Reading a minibinder interface on Moraxella DsbC

The binder covers a surface formed by two helices and their neighboring loops on the probable thiol:disulfide interchange protein DsbC from Moraxella. The sequence shown may be one domain of the protein.

Target: MFKKLLCCSLLLCASVAYADRLWQSLNLKNSLVFKKGRGEQQAAMITDINCGYCRMLEKELDQIDNVTIYKFLTPLQGGYSQSVSIWCAANRNSAYVRSTQLQEAPKVASCSNPISSNLAWFYKKQLVGTPALIKPNGEIKYGHATKEEIKQWLKSR

Starting binder: MKEREEELRKELYSLFKENPEDLKPGSIPTLHYDQPKGQEIAKKYNASPEEFFKYLMLYKEEYQ

Structure prediction before any mutation:
Amino acid sequence: MFKKLLCCSLLLCASVAYADRLWQSLNLKNSLVFKKGRGEQQAAMITDINCGYCRMLEKELDQIDNVTIYKFLTPLQGGYSQSVSIWCAANRNSAYVRSTQLQEAPKVASCSNPISSNLAWFYKKQLVGTPALIKPNGEIKYGHATKEEIKQWLKSR
Amino acid sequence: MKEREEELRKELYSLFKENPEDLKPGSIPTLHYDQPKGQEIAKKYNASPEEFFKYLMLYKEEYQ
């Protein structure tokens, strides 16, 4: 009886620690921060400017209010230099939007940037693709989703 | 470009020759730091994960 109670307790502790480690491992300073409205709901987005599904997801995300999205440029498909240029732009959020929504090549720019760190994080955490949405509770949602699916997913803890 | 950096990049290039599927548009490279061959190269050149993935993805960018 006592051994069973101890085993259950250990399993619960392990589950909580796993969920917290994913979100806590994000370096939010390495992200582009997009806040809409009061921005009370939080998500991270692993994004690649050369990924078609990432561009499709952006169109759905644009329709969601009261969210802060931390977008991590993760060029898995050959957009490394373009991602550096976006990060190093005078207005990086605008450069990102122009690149993803208008497919406008960013002005060439260089500076200290987190692009290689974002790539290293992706592989270290064994993510399998882009786009990936991550909640503070550690849940991951891969690929395309409608605004309705995303709204419901954000409300679940 | 430093001689070590040049040698490291040549080794990463050879990984893509052995695994040409990783260069295809839309693919996500499978030759990453934590695999045995990647670890061998990283240890040989004392490469950080950041340096490894930077040069791996710059190579992929060049050939797309």

One target helix presents Tyr80 and Ser81, just after a loop running from Pro75 to Gly79. The other presents Ser116, Ser117, Leu119, Ala120 and Tyr123. The 64-residue minibinder meets them with its third helix and a loop. All replacements are in the binder, and all residues numbered above 64 are the target's. Every structure and every effect on binding here is computed, not measured.

1. On the binder's third helix, Glu50 rests against Ser116, Ser117 and Ala120, and Lys60 against Gln77. What does E50N/K60A do? Predicted affinity falls sharply from the starting design, and no reliable bound arrangement emerges. Both side chains shorten and lose their charge, so either could be responsible.

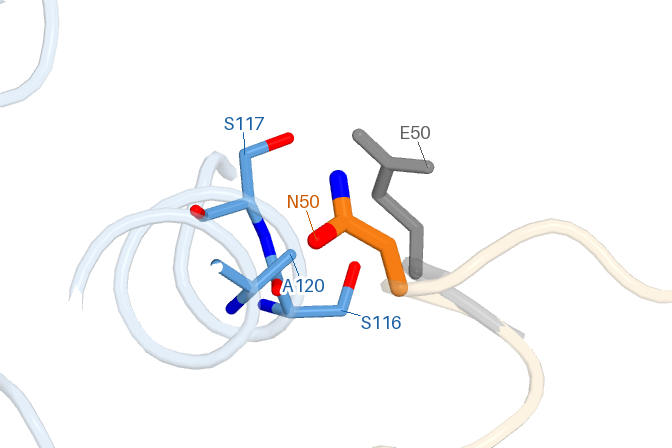
E50N on the earlier pose near target Ser116, Ser117 and Ala120, with the old side chain gray, the new one orange and target residues blue. Here and below, any dashes link polar atoms that lie close in one sampled model; only those that persist from model to model count as bonds in the text.

2. On the same helix, Phe53 packs against Leu119, Ala120 and Tyr123, and Lys54 against Tyr80. How does F53Y/K54E fare? It is predicted to improve binding and becomes the best design so far, carrying both replacements forward. The new residues keep the same partners. The added hydroxyl or the reversed charge may help, but the contacts do not say which.

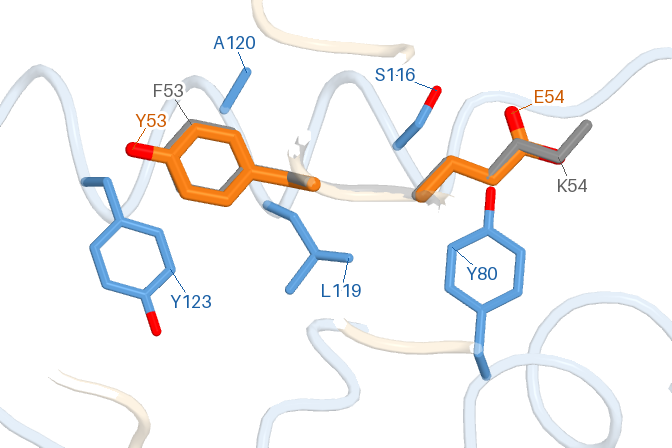
F53Y/K54E with target Tyr80, Leu119, Ala120 and Tyr123.

3. Glu50 lies by the two serines, while Met57, a helical residue, reaches Leu76, Tyr80, Leu119 and Tyr123 in the starting design. What follows from E50H/M57F? The pair is strongly disfavored by the calculation and yields no dependable pose. Two flexible chains become rings at once, leaving the cause open.

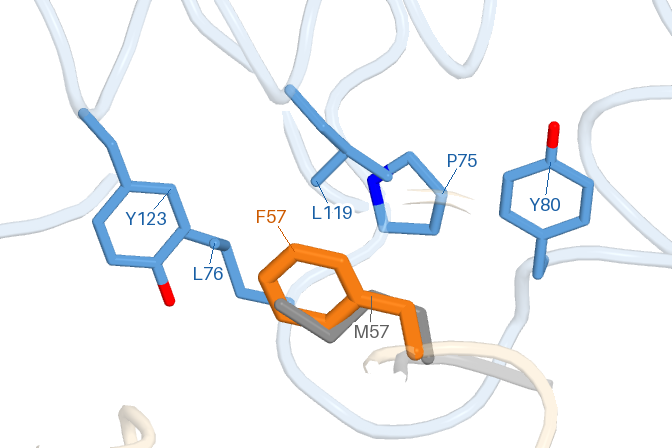
M57F on the earlier pose, among target Leu76, Tyr80, Leu119 and Tyr123.

4. Leu58, also on the third helix, leans on Tyr80, and Glu50 on the serines. What is the effect of E50Q/L58Q? Predicted binding is much weaker, with the binder's placement uncertain. Glutamine keeps glutamate's length, so the lost charge at 50 or the lost hydrophobic cover at 58 may matter.

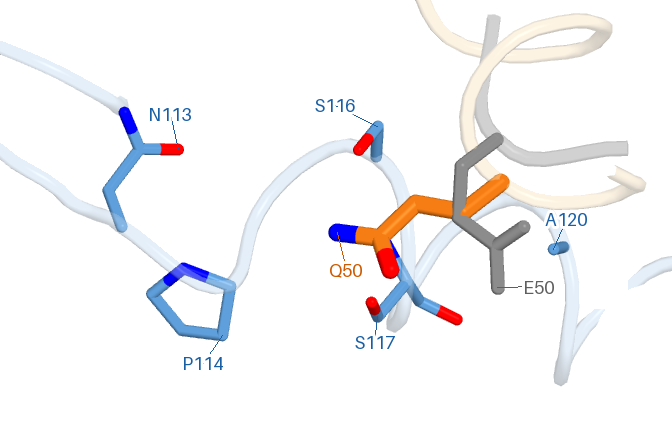
E50Q on the earlier pose, beside target Ser116, Ser117 and Ala120.

5. Tyr53 covers Leu119, Ala120 and Tyr123, and Leu58 touches Tyr80. What happens with Y53R/L58N? It is predicted to destabilize the complex greatly, and no convincing pose remains. Charged and polar groups probably make poor partners for these largely nonpolar surfaces.

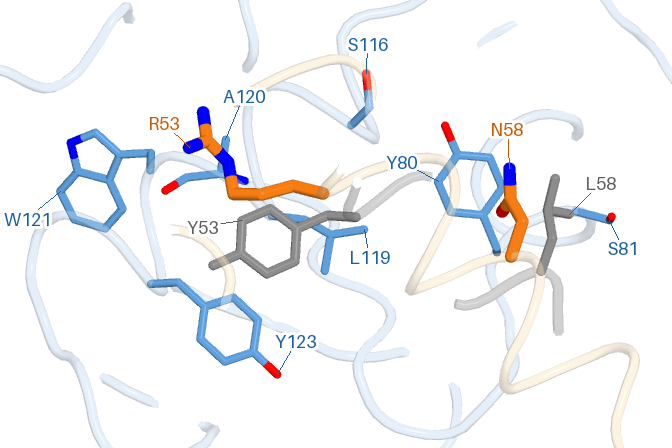
Y53R/L58N on the earlier pose, with target Tyr80, Leu119, Ala120 and Tyr123.

6. In the binder's loop, Leu31 only grazes Tyr123, and Asp34 only grazes Lys124. How does L31I/D34E compare? Predicted affinity rises, and both replacements join the best design so far. The two contacts stay marginal, and Glu50 loses touch with Ala120, so the contacts do not explain the gain. A subtle change in loop shape is possible.

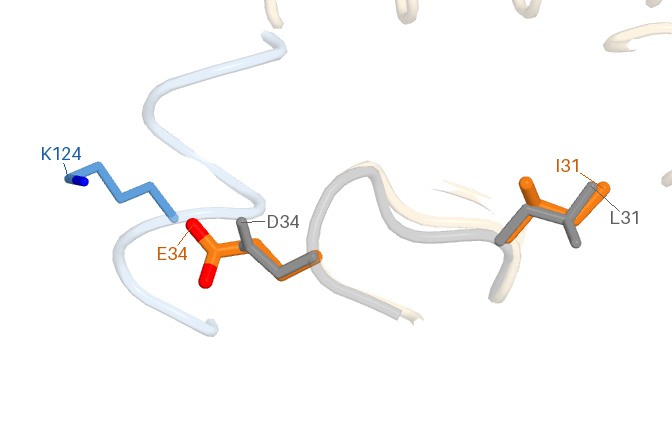
L31I/D34E near target Lys124.

7. Pro29, in the loop, makes a backbone hydrogen bond to Tyr123. Glu61, on the third helix, touches Gly78 and Ser81 and hydrogen bonds to Ser81 and the backbone of Tyr80 and Ser81. What does P29N/E61R do? It is predicted to impair binding severely, leaving no trustworthy pose. The first turn of a helix exposes backbone NH groups, which should suit a carboxylate far better than arginine. Losing proline may also loosen the loop.

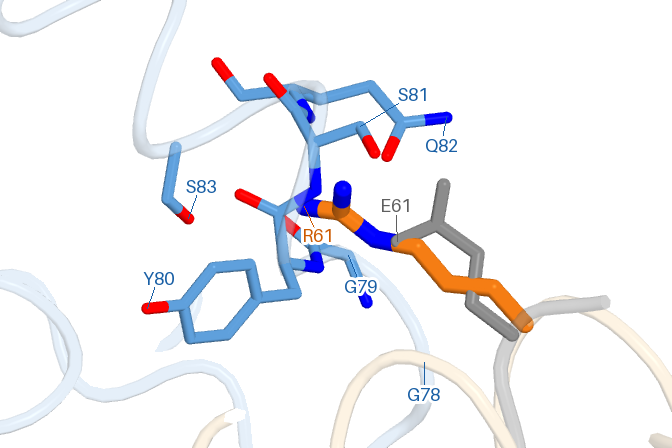
E61R on the earlier pose, near target Gly78, Tyr80 and Ser81.

8. His32 in the loop lies against Tyr123, and Glu61 bonds to Tyr80 and Ser81. What comes of H32N/E61D? Predicted binding is about the same, so the candidate is not kept. Asn32 still touches Tyr123, and Asp61 bonds to the backbone of Gly79, Tyr80 and Ser81, apparently doing glutamate's job. Elsewhere, Glu34 meets Lys124 and Glu50 bonds to Ser117, while Met57 leaves Tyr123.

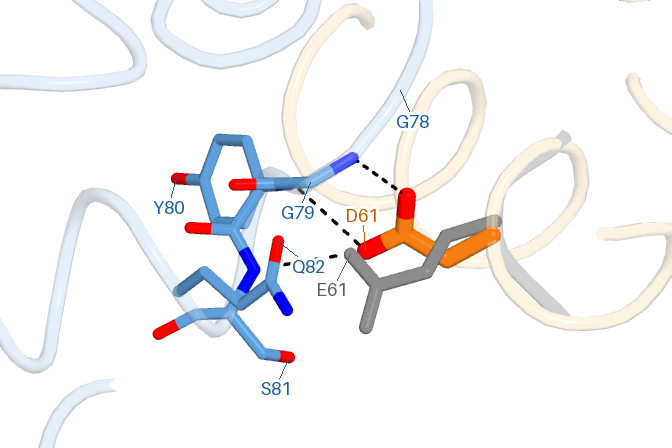
E61D with target Gly79, Tyr80 and Ser81.

9. Glu6, on the binder's first helix, has no lasting target contact, while His32 touches Tyr123. Does E6K/H32N shift the prediction? Predicted affinity hardly moves, and neither replacement is kept. Lys6 also makes no lasting contact, and Asn32 stays on Tyr123, suggesting that position 32 needs no ring.

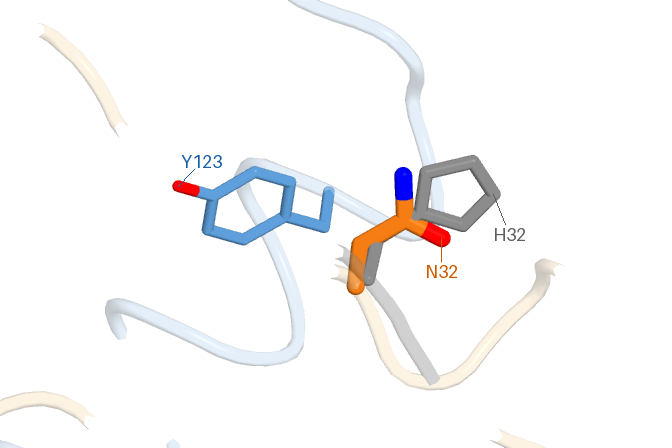
H32N beside target Tyr123.

10. Tyr53 sits on Leu119, Ala120 and Tyr123, and Glu61 bonds to Tyr80 and Ser81. How does Y53F/E61D fare? Predicted binding is weaker. Phe53 keeps the same partners, while Asp61 and the other shifts repeat candidate 8. Since E61D is tolerated there, the missing hydroxyl is the likelier cause, although no hydrogen bond from it appears.

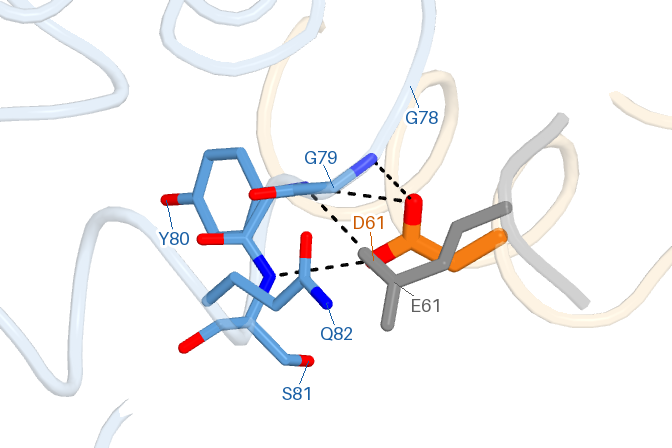
E61D with target Gly78, Gly79, Tyr80 and Ser81.

11. Met57 now touches Tyr80, Leu119 and Tyr123, and His32 touches Tyr123. What does H32N/M57F bring? The calculation finds little difference, and the best design so far stands. Phe57 keeps those partners and adds Leu76, Asn32 holds its contact, and Glu34 meets Lys124. A ring seems to fit at 57, which casts suspicion on E50H in candidate 3.

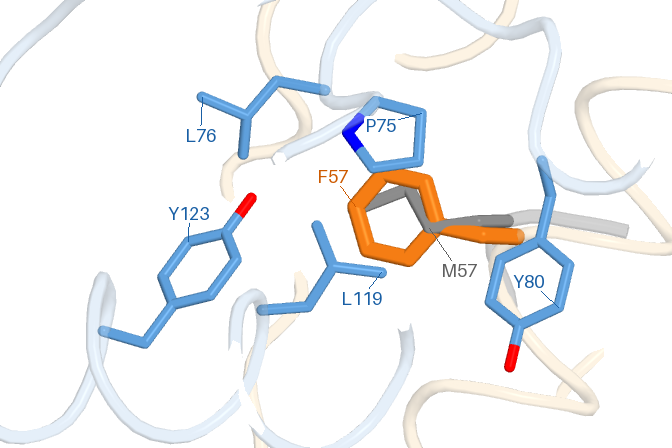
M57F among target Leu76, Tyr80, Leu119 and Tyr123.

12. Ile28 in the loop packs against Leu76 and Gly129, and Glu50 against Ser116 and Ser117. What is the result of I28L/E50D? Predicted affinity falls steeply. Leu28 loses Gly129, though Asp50 keeps both serines and bonds to Ser117, and Lys60 gains a bond to the Leu76 backbone. Isoleucine's branching or glutamate's reach may matter more than these added bonds.

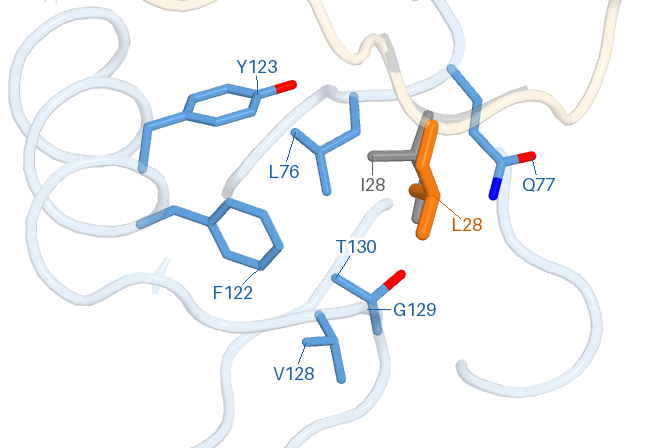
I28L with target Leu76 and Gly129.

13. Ile31 brushes Tyr123, and His32 rests on it. What does I31V/H32Y do? Predicted binding is essentially unchanged, and the pair is dropped. Val31 still only brushes Tyr123, Tyr32 rests on it, and Glu50 gains a bond to Ser117. This edge of the interface appears tolerant of side-chain size.

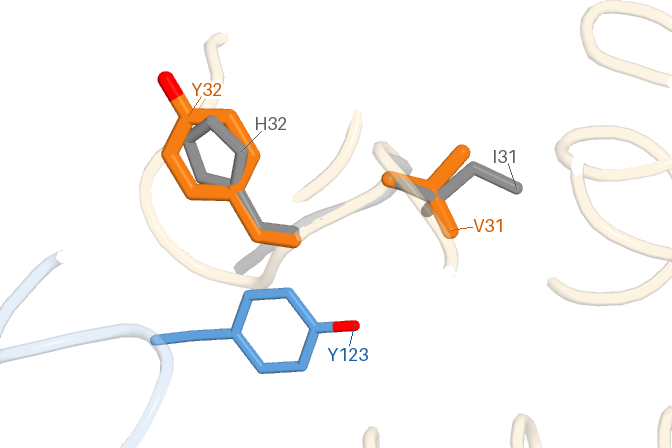
I31V/H32Y beside target Tyr123.

14. Pro29 bonds through its backbone to Tyr123, and Glu61 bonds to Tyr80 and Ser81. What happens with P29I/E61H? It is predicted to destabilize the complex markedly. Ile29 touches Tyr123 without the hydrogen bond. His61 moves toward Pro75, Gln77 and Gly78, bonding to the Gly78 and Tyr80 backbone, while binder Glu62 takes up Ser81. Tyr53 loses Leu119 and Lys60 loses Gln77, so the new contacts seem to come at the cost of the overall fit.

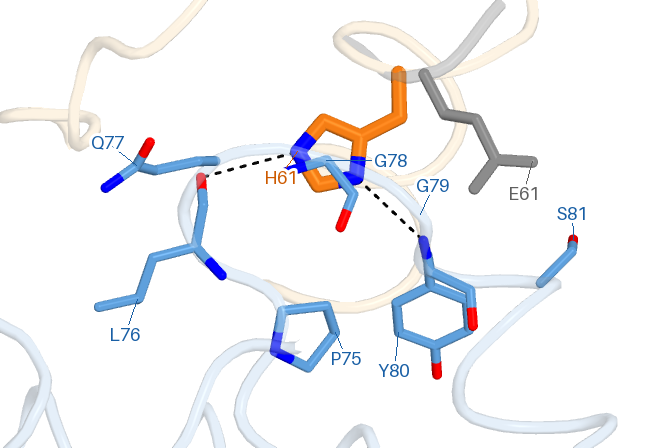
E61H with target Pro75, Gln77, Gly78 and Tyr80.

15. Pro29 holds its bond to Tyr123, and Leu58 lies against Tyr80. How does P29W/L58I compare? Predicted binding is far weaker. Ile58 stays on Tyr80, but Trp29 settles against Phe122 and Val128. Ile28 takes over the Tyr123 bond and leaves Leu76, and again Tyr53 loses Leu119 and Lys60 loses Gln77. The same two losses in both candidates suggest that proline helps seat the binder.

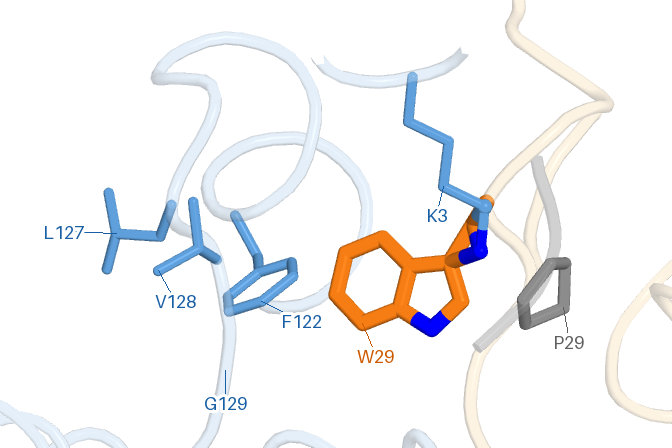
P29W near target Phe122 and Val128, with the old binder laid onto the new pose.

16. Glu34 skims Lys124, and Glu61 bonds to Tyr80 and Ser81. What follows from E34D/E61K? The calculation disfavors it heavily and cannot place the binder reliably. Asp34 is already present in earlier designs with defined poses, so a positive lysine facing backbone NH groups is the likelier problem.

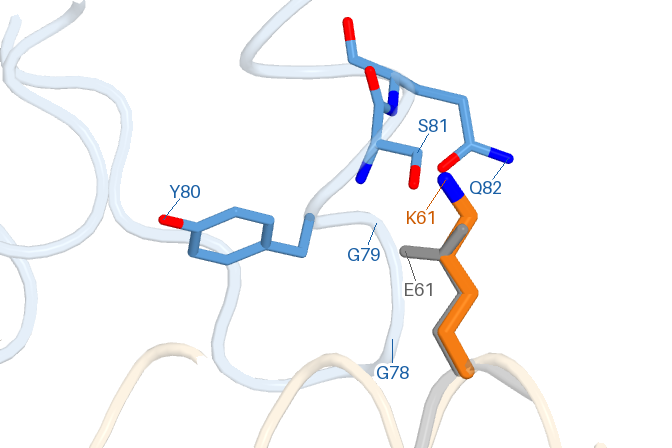
E61K on the earlier pose, near target Gly78, Tyr80 and Ser81.

17. His32 touches Tyr123, and Glu61 meets the start of the Tyr80 helix. What is the effect of H32F/E61H? Predicted affinity drops a long way, with no settled pose. Position 32 accepts both asparagine and tyrosine, so the loss of the carboxylate at 61 is probably to blame.

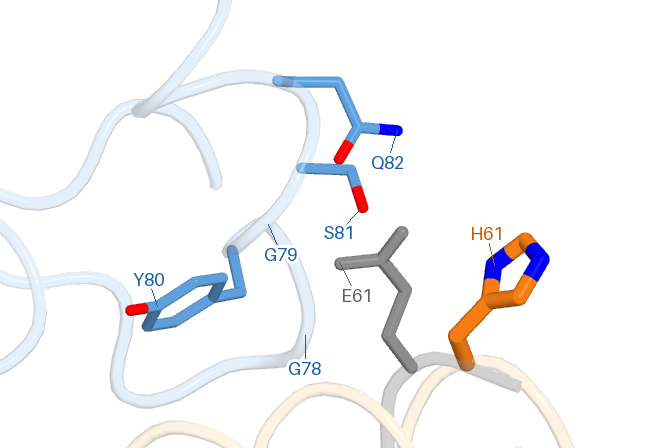
E61H on the earlier pose, near target Gly78, Tyr80 and Ser81.

18. Pro29 bonds to Tyr123, and Glu61 to Tyr80 and Ser81. How does P29G/E61Q fare? It is predicted to impair binding greatly, and the pose is uncertain. Glycine may make the loop too flexible, and glutamine has glutamate's shape without its charge. Their effects cannot be separated.

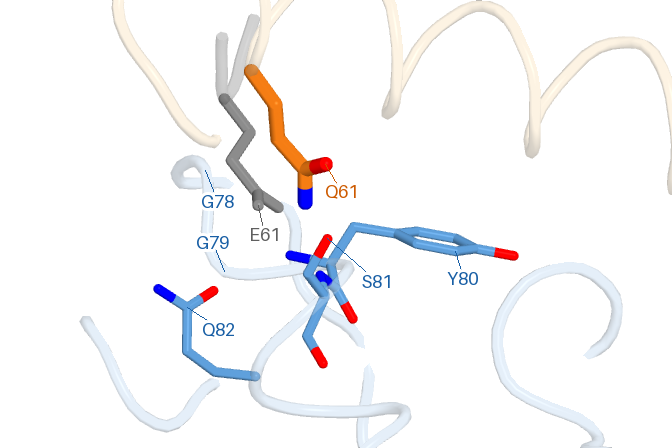
E61Q on the earlier pose, beside target Gly79, Tyr80 and Ser81.

19. Glu54 packs against Tyr80, and Glu61 bonds to its backbone and to Ser81. What does E54S/E61A do? Predicted binding is much weaker, with no credible pose. Alanine's side chain cannot form hydrogen bonds, and serine probably covers less of Tyr80.

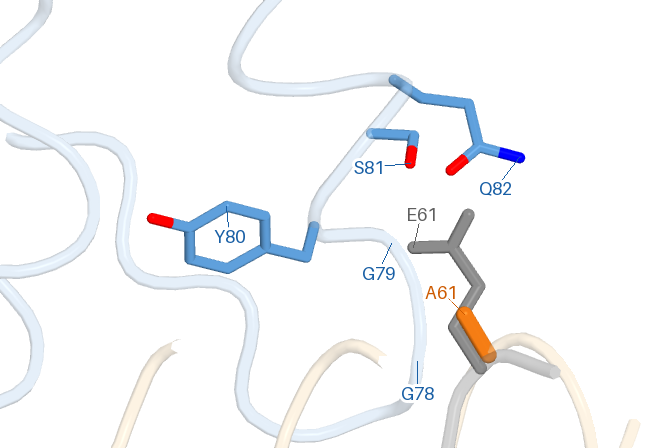
E61A on the earlier pose, near target Gly78, Tyr80 and Ser81.

The best design overall is candidate 6, which carries L31I/D34E/F53Y/K54E. Its predicted binding is far stronger than that of the starting design, and its interface is modelled with confidence.

Final binder: MKEREEELRKELYSLFKENPEDLKPGSIPTIHYEQPKGQEIAKKYNASPEEFYEYLMLYKEEYQ

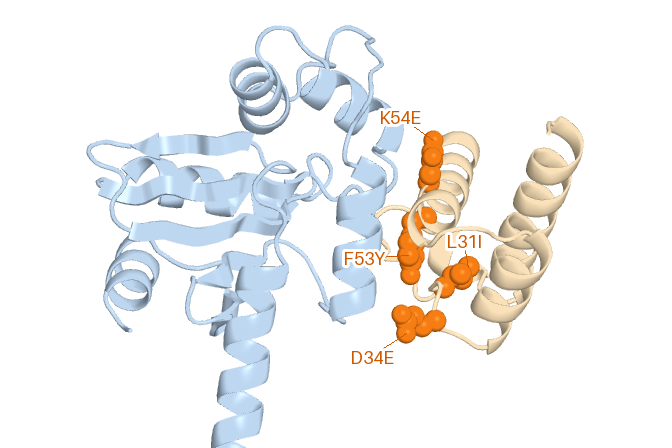
The final complex, with the target pale blue, the binder pale orange and side chains that differ from the start as orange spheres.

The predictions favor an acidic side chain at binder position 61, glutamate or aspartate, facing the backbone of the target's Tyr80 and Ser81. They favor hydrophobic cover over Tyr80, Leu119, Ala120 and Tyr123, with tyrosine at 53, methionine or phenylalanine at 57, and leucine at 58. Glu54 and Lys60 complete the contacts with Tyr80 and Gln77. Glu50 is best left against the two serines, and Ile28 and Pro29 against Leu76, Gly129 and Tyr123. Position 32 is more forgiving, and Ile31 and Glu34 are favored as a pair despite little contact.

The calculation disfavors every candidate that removes the acid at 61, replaces Pro29, Glu50 or Leu58, or puts arginine at 53. Because replacements always come in pairs, these preferences are inferred, and the ones that recur with different partners deserve the most weight.